A PDZ domain offers a binder a narrow, greasy groove between a strand and a helix, bordered by charged side chains. Anything that enters must fit the groove and replace the hydrogen bonds that water gives up. Here the target is a domain of mouse PDZ domain containing protein 1, and the binder is a nanobody. All structures and effects on binding come from a model's assessment of the interface, and none has been measured.

Target sequence: GSSGSSGRVVVIKKGSNGYGFYLRAGPEQKGQIIKDIEPGSPAEAAGLKNNDLVVAVNGKSVEALDHDGVVEMIRKGGDQTTLLVLDKEAESIYSLSGPSSG

Starting nanobody: QVQLVESGGGVVQPGRSLRLSCAASGSSISNYFMGWYRQAPGKQRELVASISSSGRSTNYADSVKGRFTISRDNSKNTMYLQMNSLKPEDTAVYYCYAYKVSDYTRIKGPFIEYWGQGTQVTVSS

A model of the two together, with the target as the first chain:
């Protein structure tokens, strides 16, 4: 559809038990990866997926931040966080745009 | 659990410098996100600066950018705030804070933060 359809915006409202997901630092501290989404949580209901790569929080790029920095942006964002994420499949498709590898 | 004690506050003239220290005990700060808040009389507490456990991510309030520098020395279990070009508007009680972090963090409220008792900074002629 739209041009640049590489990412998804996920808006998550905090429940009584938080958002219901974990962040793990990616390889070489590159990016933050969504892990262990809790069943029945706001994160699950909002469509967040395990292994999503977080690229922005509340409209601000997190590419230059380490794990703590991204955690802080989410934790201090009030009762809601807006994440721009790339899923594993979309990231792989972009990585395969060069040499073919079936 | 970590306990935090601030020091280095005082009364200084405008344009001068102070260096605040936040000494930690009870735990190593190597696994803690840390920062400084300040509160002036009659105002709400506001973020001044923050620093990630590795020191790689820092953040500053717009009012202090270019004048204040946050740093940490994990081997001395201490965080610092170098405050240059101080202005009367910087007069406040300064508090350090910390919370524990890891490479694998559950994003779940509420947050558990540890706070110092504060140190007074007064910028006055």
């Amino acid at each position: 559809g739209s041009s640049g359809s590489s990412g998804r915006v996920v808006v998550i409202k905090k429940g009584s038990n938080g958002y219901g997901f974990y962040l793990r630092a990616g390889p070489e501290q590159k990016g933050q990866i969504i892990k262990d989404i809790e069943p029945g949580s706001p994160a699950e209901a909002a469509g967040l997926k395990n292994n999503d790569l977080v690229v922005a929080v509340n409209g601000k790029s997190v590419e230059a931040l380490d794990h703590d920095g991204v955690v802080e942006m989410i934790r201090k964002g009030g009762d809601q966080t807006t994440l721009l994420v790339l899923d594993k499949e979309a990231e792989s498709i972009y990585s395969l745009s060069g040499p073919s590898s079936g | 659990q970590v306990q935090l004690v601030e020091s280095g506050g005082g009364v200084v003239q405008p344009g001068r410098s102070l260096r605040l220290s936040c000494a930690a005990s009870g735990s190593s700060i190597s696994n803690y996100f840390m920062g400084w808040y300040r509160q002036a009389p009659g105002k709400q507490r506001e973020l001044v600066a923050s620093i990630s456990s590795s020191g790689r991510s820092t953040n500053y309030a717009d009012s202090v950018k270019g004048r204040f520098t946050i740093s940490r020395d994990n081997s001395k279990n201490t965080m610092y705030l170098q405050m240059n070009s101080l202005k009367p508007e910087d007069t406040a009680v300064y508090y350090c804070y910390a919370y524990k972090v890891s490479d694998y963090t559950r994003i779940k409220g509420p947050f558990i933060e540890y706070w110092g008792q504060g140190t007074q900074v007064t910028v006055s002629s």

Numbering runs sequentially along each chain, without an antibody scheme. At the start, the binder's CDR3 loop pairs with the target strand around Phe21 and Leu23, while CDR2 meets the target's Asp66 and Asp68. Each step mutates the binder and is compared with the baseline, the best design so far.

## Step 1: Y104L

What happens when Y104L replaces a CDR3 tyrosine with leucine?

Prediction: Y104L scores below the baseline. Tyr104 lies against the target's Tyr22, Arg24 and Lys35 and hydrogen-bonds to its Asp36. Leucine has neither the flat ring nor the hydroxyl, which may explain why the model cannot place this binder reliably.

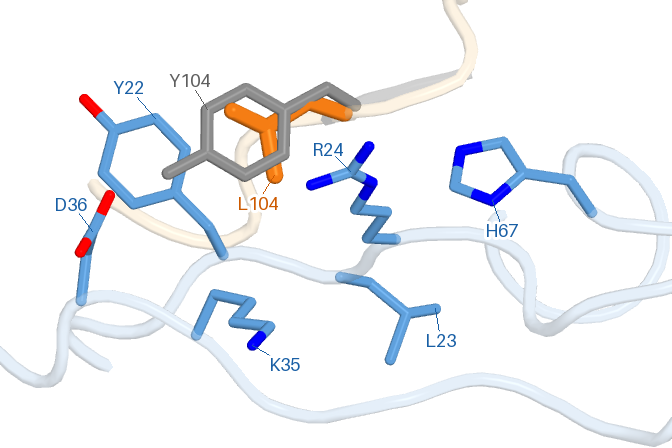
Y104L near the target's Tyr22, Arg24, Lys35 and Asp36, with the old side chain gray, the new one orange and target residues blue. Here and below, any dashes link polar atoms that lie close in one sampled model; the text follows the consensus of the predictions, so the two can differ.

## Step 2: I107L

How does I107L, a swap between isomers in CDR3, affect binding?

Prediction: I107L is predicted to weaken binding. Ile107 nestles among the target's Tyr19, Phe21, Leu23, Val71 and Ile74, and its backbone bonds to Phe21. With leucine, no dependable pose emerges. The two are similarly hydrophobic, so the pocket probably cares where the side chain branches.

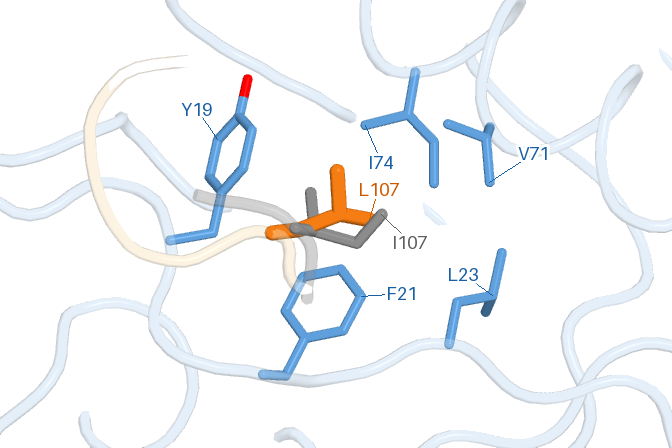
I107L among the target's Tyr19, Phe21, Leu23, Val71 and Ile74.

## Step 3: Y104A

What does Y104A do by trimming the CDR3 tyrosine to a methyl group?

Prediction: With Y104A, predicted affinity is lower, and the binder's placement is uncertain. Alanine is too short to cover the target's Tyr22 and Arg24 or reach its Asp36. Since a small residue fails to help, leucine's difficulty is unlikely to be crowding alone.

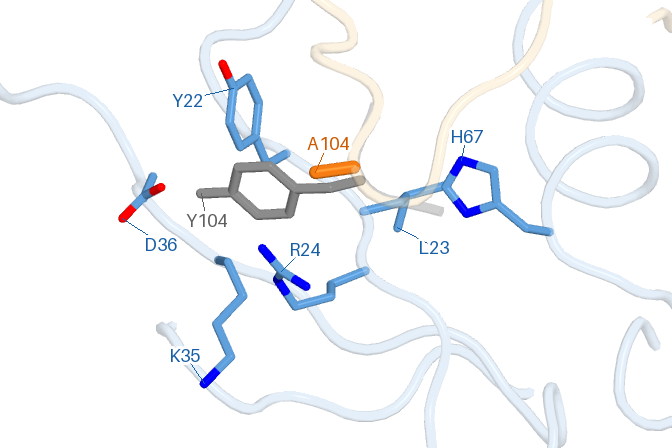
Y104A beside the target's Tyr22, Arg24, Lys35 and Asp36.

## Step 4: S52P

How does CDR2 respond to the proline of S52P?

Prediction: S52P reduces predicted binding. Ser52 hydrogen-bonds to the target's Asp66 and rests against its Asp68. Proline cannot donate a hydrogen bond and restricts the backbone. Either could matter, but the modelled complex is too uncertain to tell.

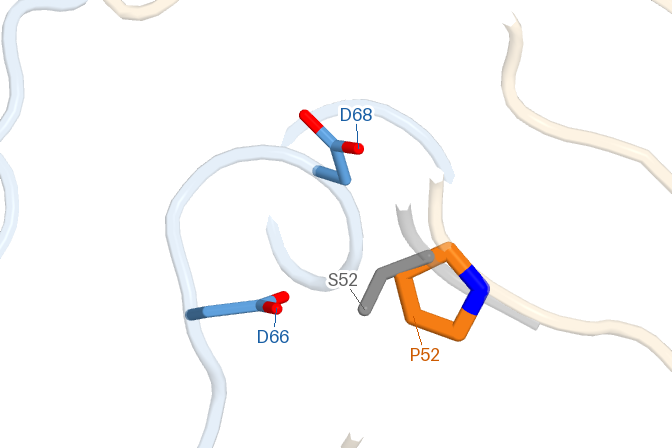
S52P next to the target's Asp66 and Asp68.

## Step 5: R56K

Does it matter which base CDR2 carries, as R56K tests?

Prediction: R56K leaves predicted binding essentially unchanged. Arginine and lysine both lean on the target's Asp66, suggesting that this contact does not need arginine's guanidinium group. The baseline keeps Arg56.

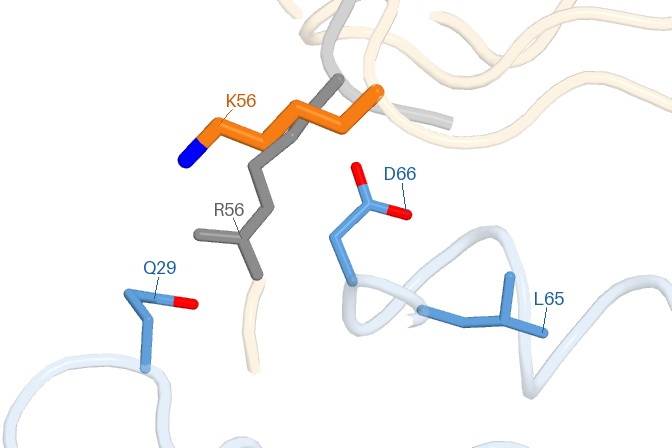
R56K with the target's Gln29, Leu65 and Asp66.

## Step 6: K108P

What follows when K108P exchanges a flexible CDR3 lysine for proline?

Prediction: K108P scores far above the baseline and is carried forward. Lys108 only grazes the target's Asn17 and Gly18, and Pro108 only brushes its Lys14, Gly18, Tyr19 and Arg75. Elsewhere, the binder's Phe111 gains contact with the target's Val71, while framework Tyr37 loses its hydrogen bond to the target's Lys76.

Such light contacts hardly explain so large a gain. Proline may steady the loop just after the binder's Ile107, and removing a positive charge near the target's Lys14 and Arg75 may also help.

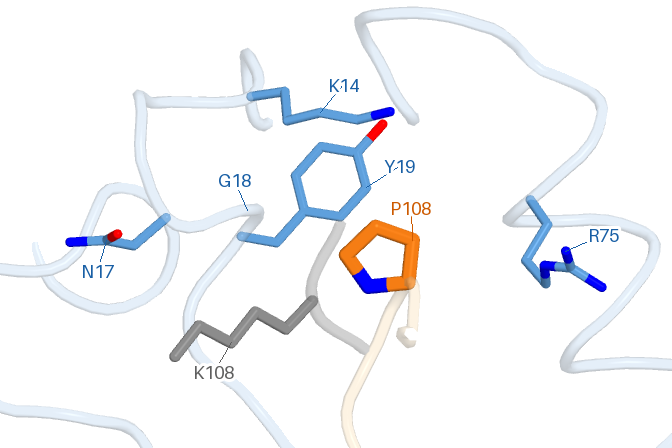
K108P near the target's Lys14, Asn17, Gly18, Tyr19 and Arg75.

## Step 7: S102V

What is the effect of S102V, which makes a small polar CDR3 residue branched and hydrophobic?

Prediction: Predicted affinity is lower with S102V. The backbone of Ser102 hydrogen-bonds to the target's His67, whereas valine makes only glancing contact. The binder also loses hydrogen bonds from Ser57 to the target's Asp66 and from Tyr99 to the target's Glu72. Branching close to the backbone may shift the loop.

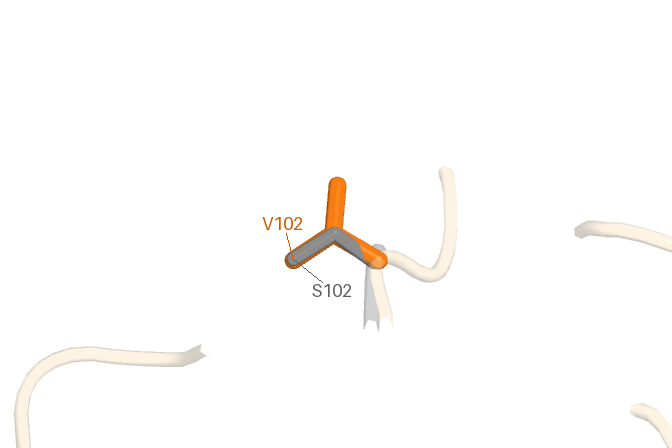
S102V, with no target residue close enough to be drawn.

## Step 8: S102N

How does the same position take asparagine, in S102N?

Prediction: S102N scores about level with the baseline, so Ser102 stays. Asparagine preserves the backbone hydrogen bond to the target's His67. Together with the valine result, this suggests that the position needs a suitable backbone shape more than serine's hydroxyl.

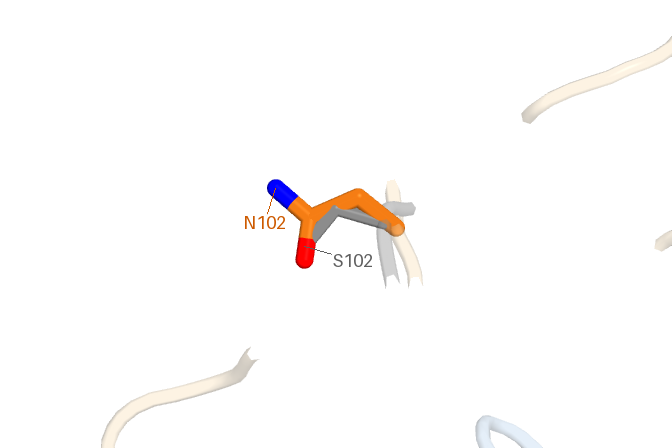
S102N, with no target residue within drawing range.

## Step 9: D103P

What happens when D103P trades a CDR3 acid for a rigid ring?

Prediction: D103P makes no clear difference to predicted binding and is not adopted. Both residues form a backbone hydrogen bond with the target's Ala25. Proline lacks an amide hydrogen but keeps its carbonyl, which is presumably all this bond requires.

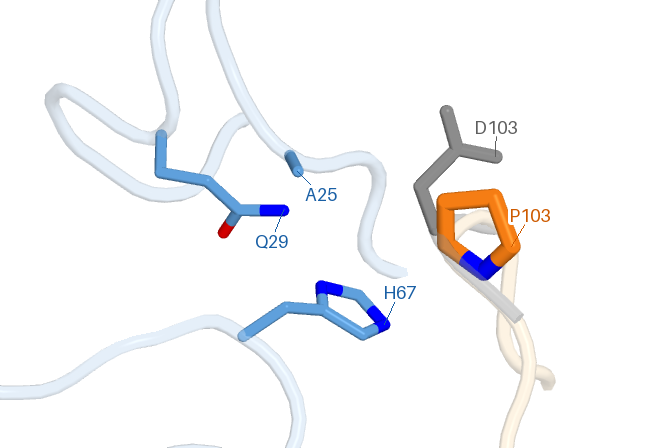
D103P near the target's Ala25, Gln29 and His67.

## Step 10: Y104V

How does valine compare with the CDR3 tyrosine, in Y104V?

Prediction: Y104V is predicted to weaken binding. Valine still touches the target's Tyr22 and Arg24, but the hydrogen bond to its Asp36 disappears. Leucine, alanine and valine all trail tyrosine, though none separates the value of the ring from that of the hydroxyl.

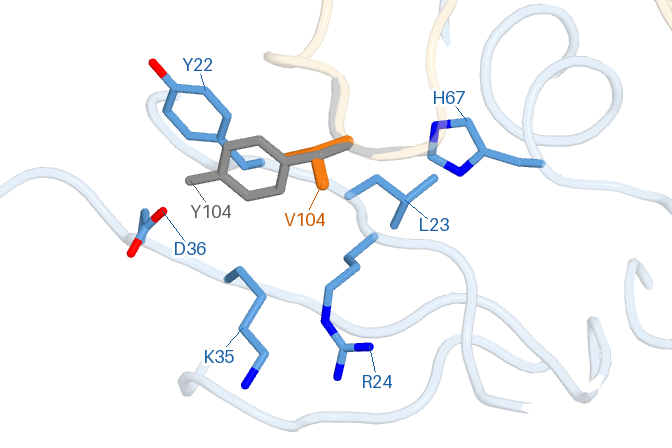
Y104V alongside the target's Tyr22, Arg24, Lys35 and Asp36.

## Step 11: P110N

What does P110N do by releasing a proline constraint in CDR3?

Prediction: With P110N, predicted binding is improved, and it joins K108P in the baseline. Neither residue at 110 keeps in touch with the target. However, the binder's Ile107 gains a backbone hydrogen bond with the target's Tyr19. The benefit appears indirect, perhaps because a freer backbone lets the loop settle into the groove.

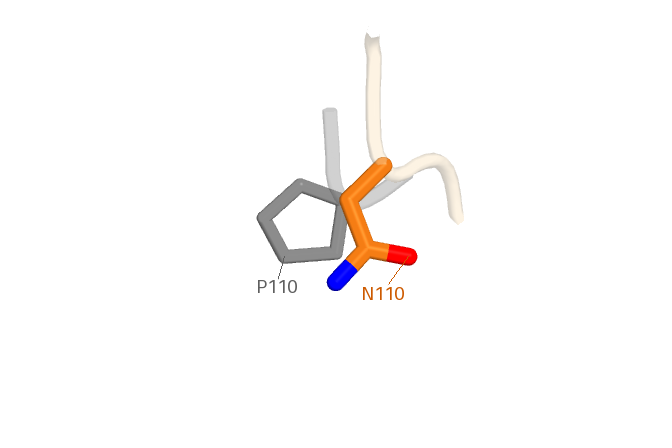
P110N, with no target residue near enough to appear.

## Step 12: S53T

What difference does the extra methyl group of S53T make in CDR2?

Prediction: S53T scores below the baseline. Threonine keeps serine's backbone and side-chain hydrogen bonds to the target's Asp68 and adds packing against it. The contacts alone do not explain the decline, although the methyl may crowd the carboxylate or displace water around it.

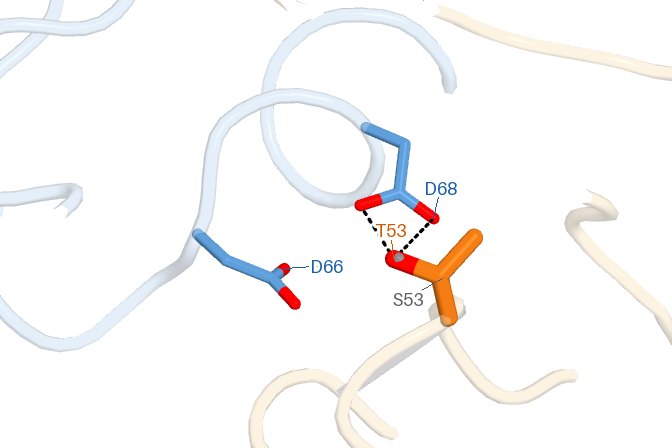
S53T beside the target's Asp66 and Asp68.

## Step 13: Y99T

What happens when Y99T puts a shorter hydroxyl-bearing residue near the start of CDR3?

Prediction: Y99T lowers predicted affinity sharply. Tyr99 hydrogen-bonds to Glu72 on the target's helix, while threonine makes no lasting contact with the target. The ring probably serves to hold the hydroxyl far enough out to meet the acid.

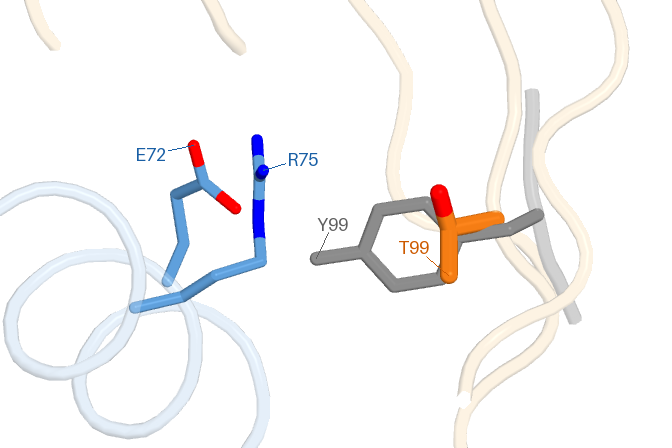
Y99T with the target's Glu72 and Arg75.

## Step 14: S57Y

How does the interface respond when S57Y brings an aromatic ring into CDR2?

Prediction: S57Y is predicted to strengthen binding and enters the baseline. Ser57 hydrogen-bonds to the backbone and side chain of the target's Asp66. Tyrosine gives this up and spreads over the target's Leu65, Gly69, Glu72 and Met73, where glycine's lack of a side chain plausibly leaves room for a ring.

The binder's Ser54 also gains packing on the target's Asp66, and the binder's Glu113 loses a salt bridge to the target's Arg75. The newly covered surface seems to outweigh the lost polar contacts.

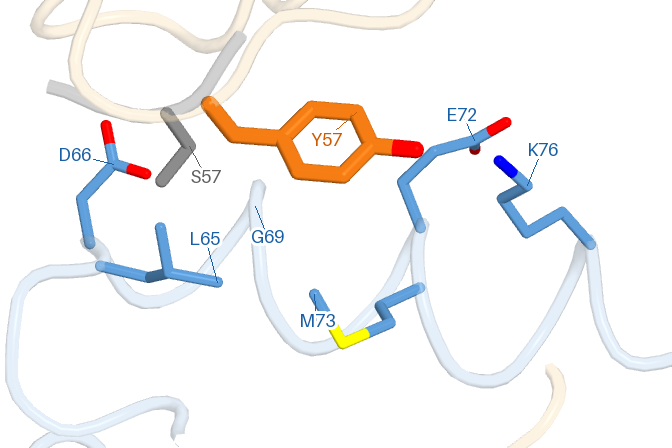
S57Y near the target's Leu65, Asp66, Gly69, Glu72 and Met73.

## Step 15: F111W

What comes of enlarging a CDR3 aromatic residue with F111W?

Prediction: F111W scores far below the baseline. Both rings rest on the target's Val71 and Arg75, but contacts shift elsewhere. The binder's Ser52, Tyr99 and Tyr104 gain packing on the target's Asp68, Arg75 and Lys35, respectively. Meanwhile, the binder's Ser54 loses its backbone bond and packing with the target's Asp66, and Tyr57 leaves the target's Met73. The bulkier indole may nudge the whole binder out of its preferred position.

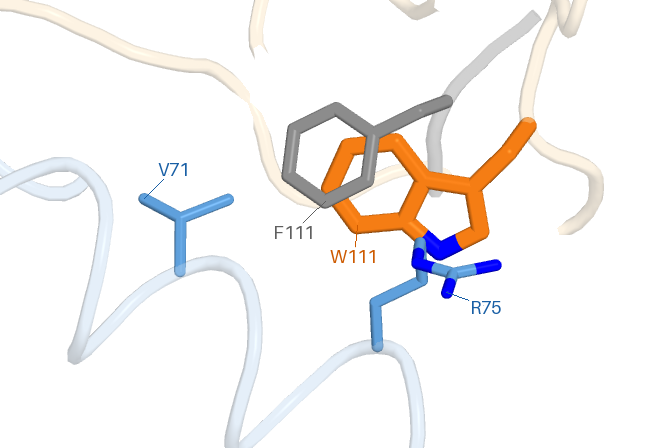
F111W by the target's Val71 and Arg75, with the old binder overlaid on the new pose.

## Step 16: S53L

How does leucine fare in place of a CDR2 serine, in S53L?

Prediction: Predicted binding is greatly reduced by S53L. Leucine keeps the backbone bond to the target's Asp68 and presses against it, but lacks serine's side-chain hydrogen bond. The binder's Ser52 loses its hydrogen bond to the target's Asp66, and Ser54 its packing there. The binder's Glu113 regains the salt bridge to the target's Arg75, evidently without compensating. Taken with threonine, this suggests that both smallness and polarity matter.

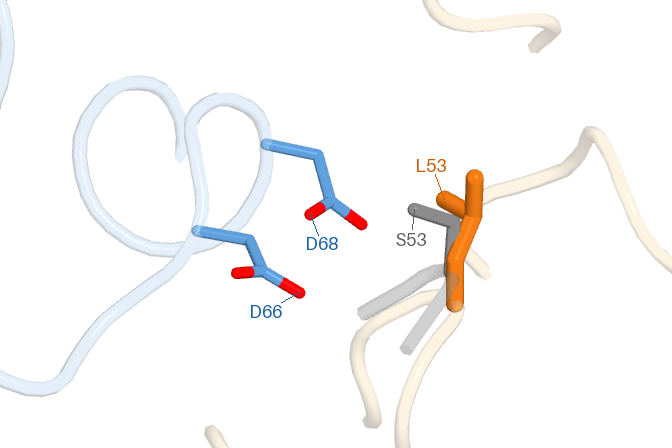
S53L close to the target's Asp66 and Asp68.

## Step 17: D103E

What does D103E do by lengthening the CDR3 acid?

Prediction: D103E leaves predicted affinity about the same and is not kept. In this baseline, Asp103 forms a salt bridge with the target's Arg24. Glutamate drops it, rests on the target's Ala25 and retains the backbone bond there. As with proline, the main chain seems to count for more than the side chain.

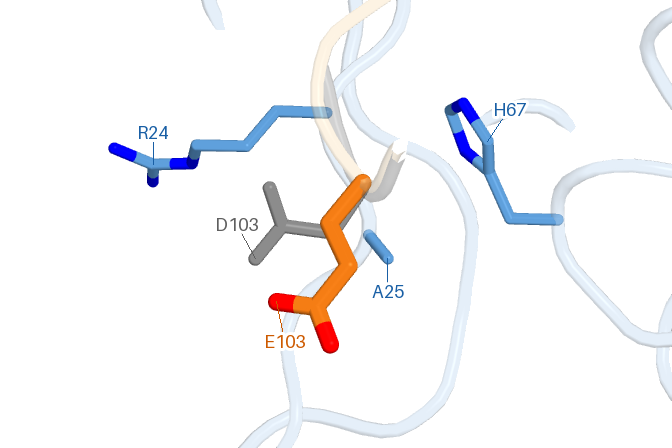
D103E near the target's Arg24, Ala25 and His67.

## What this target wants from a binder

The best design carries S57Y+K108P+P110N. It scores far above the starting nanobody, and its interface is modelled with confidence.

Final nanobody: QVQLVESGGGVVQPGRSLRLSCAASGSSISNYFMGWYRQAPGKQRELVASISSSGRYTNYADSVKGRFTISRDNSKNTMYLQMNSLKPEDTAVYYCYAYKVSDYTRIPGNFIEYWGQGTQVTVSS

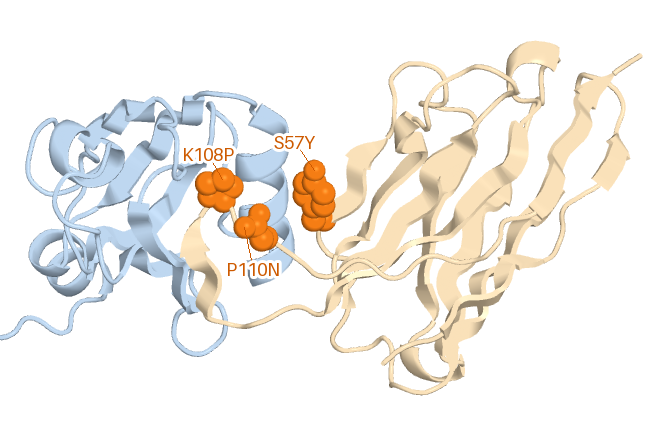
The final complex, with the target pale blue, the binder pale orange and the side chains that differ from the start shown as orange spheres.

The predictions favor a CDR3 that pairs its backbone with the target's Tyr19, Phe21, Leu23 and Ala25 and fills the hydrophobic pocket with isoleucine at 107. They favor tyrosine at binder position 104 to reach the target's Asp36, tyrosine at 99 to reach its Glu72, and phenylalanine at 111 against its Val71 and Arg75. Proline at 108 and asparagine at 110 probably help by shaping the loop.

In CDR2, the predictions favor small hydrogen-bond donors, Ser52 and Ser53, facing the target's Asp66 and Asp68, with Tyr57 covering the helix around the target's Gly69. There is latitude at binder positions 56 (arginine or lysine), 102 (serine or asparagine) and 103 (aspartate, glutamate or proline).

The changes to avoid, by these predictions, are added bulk at binder positions 53 and 111, proline at 52, valine at 102, leucine at 107, and smaller, nonaromatic replacements for Tyr99 or Tyr104. Even conservative swaps can lower predicted affinity here, so each side chain needs to match the site in shape as well as in chemistry.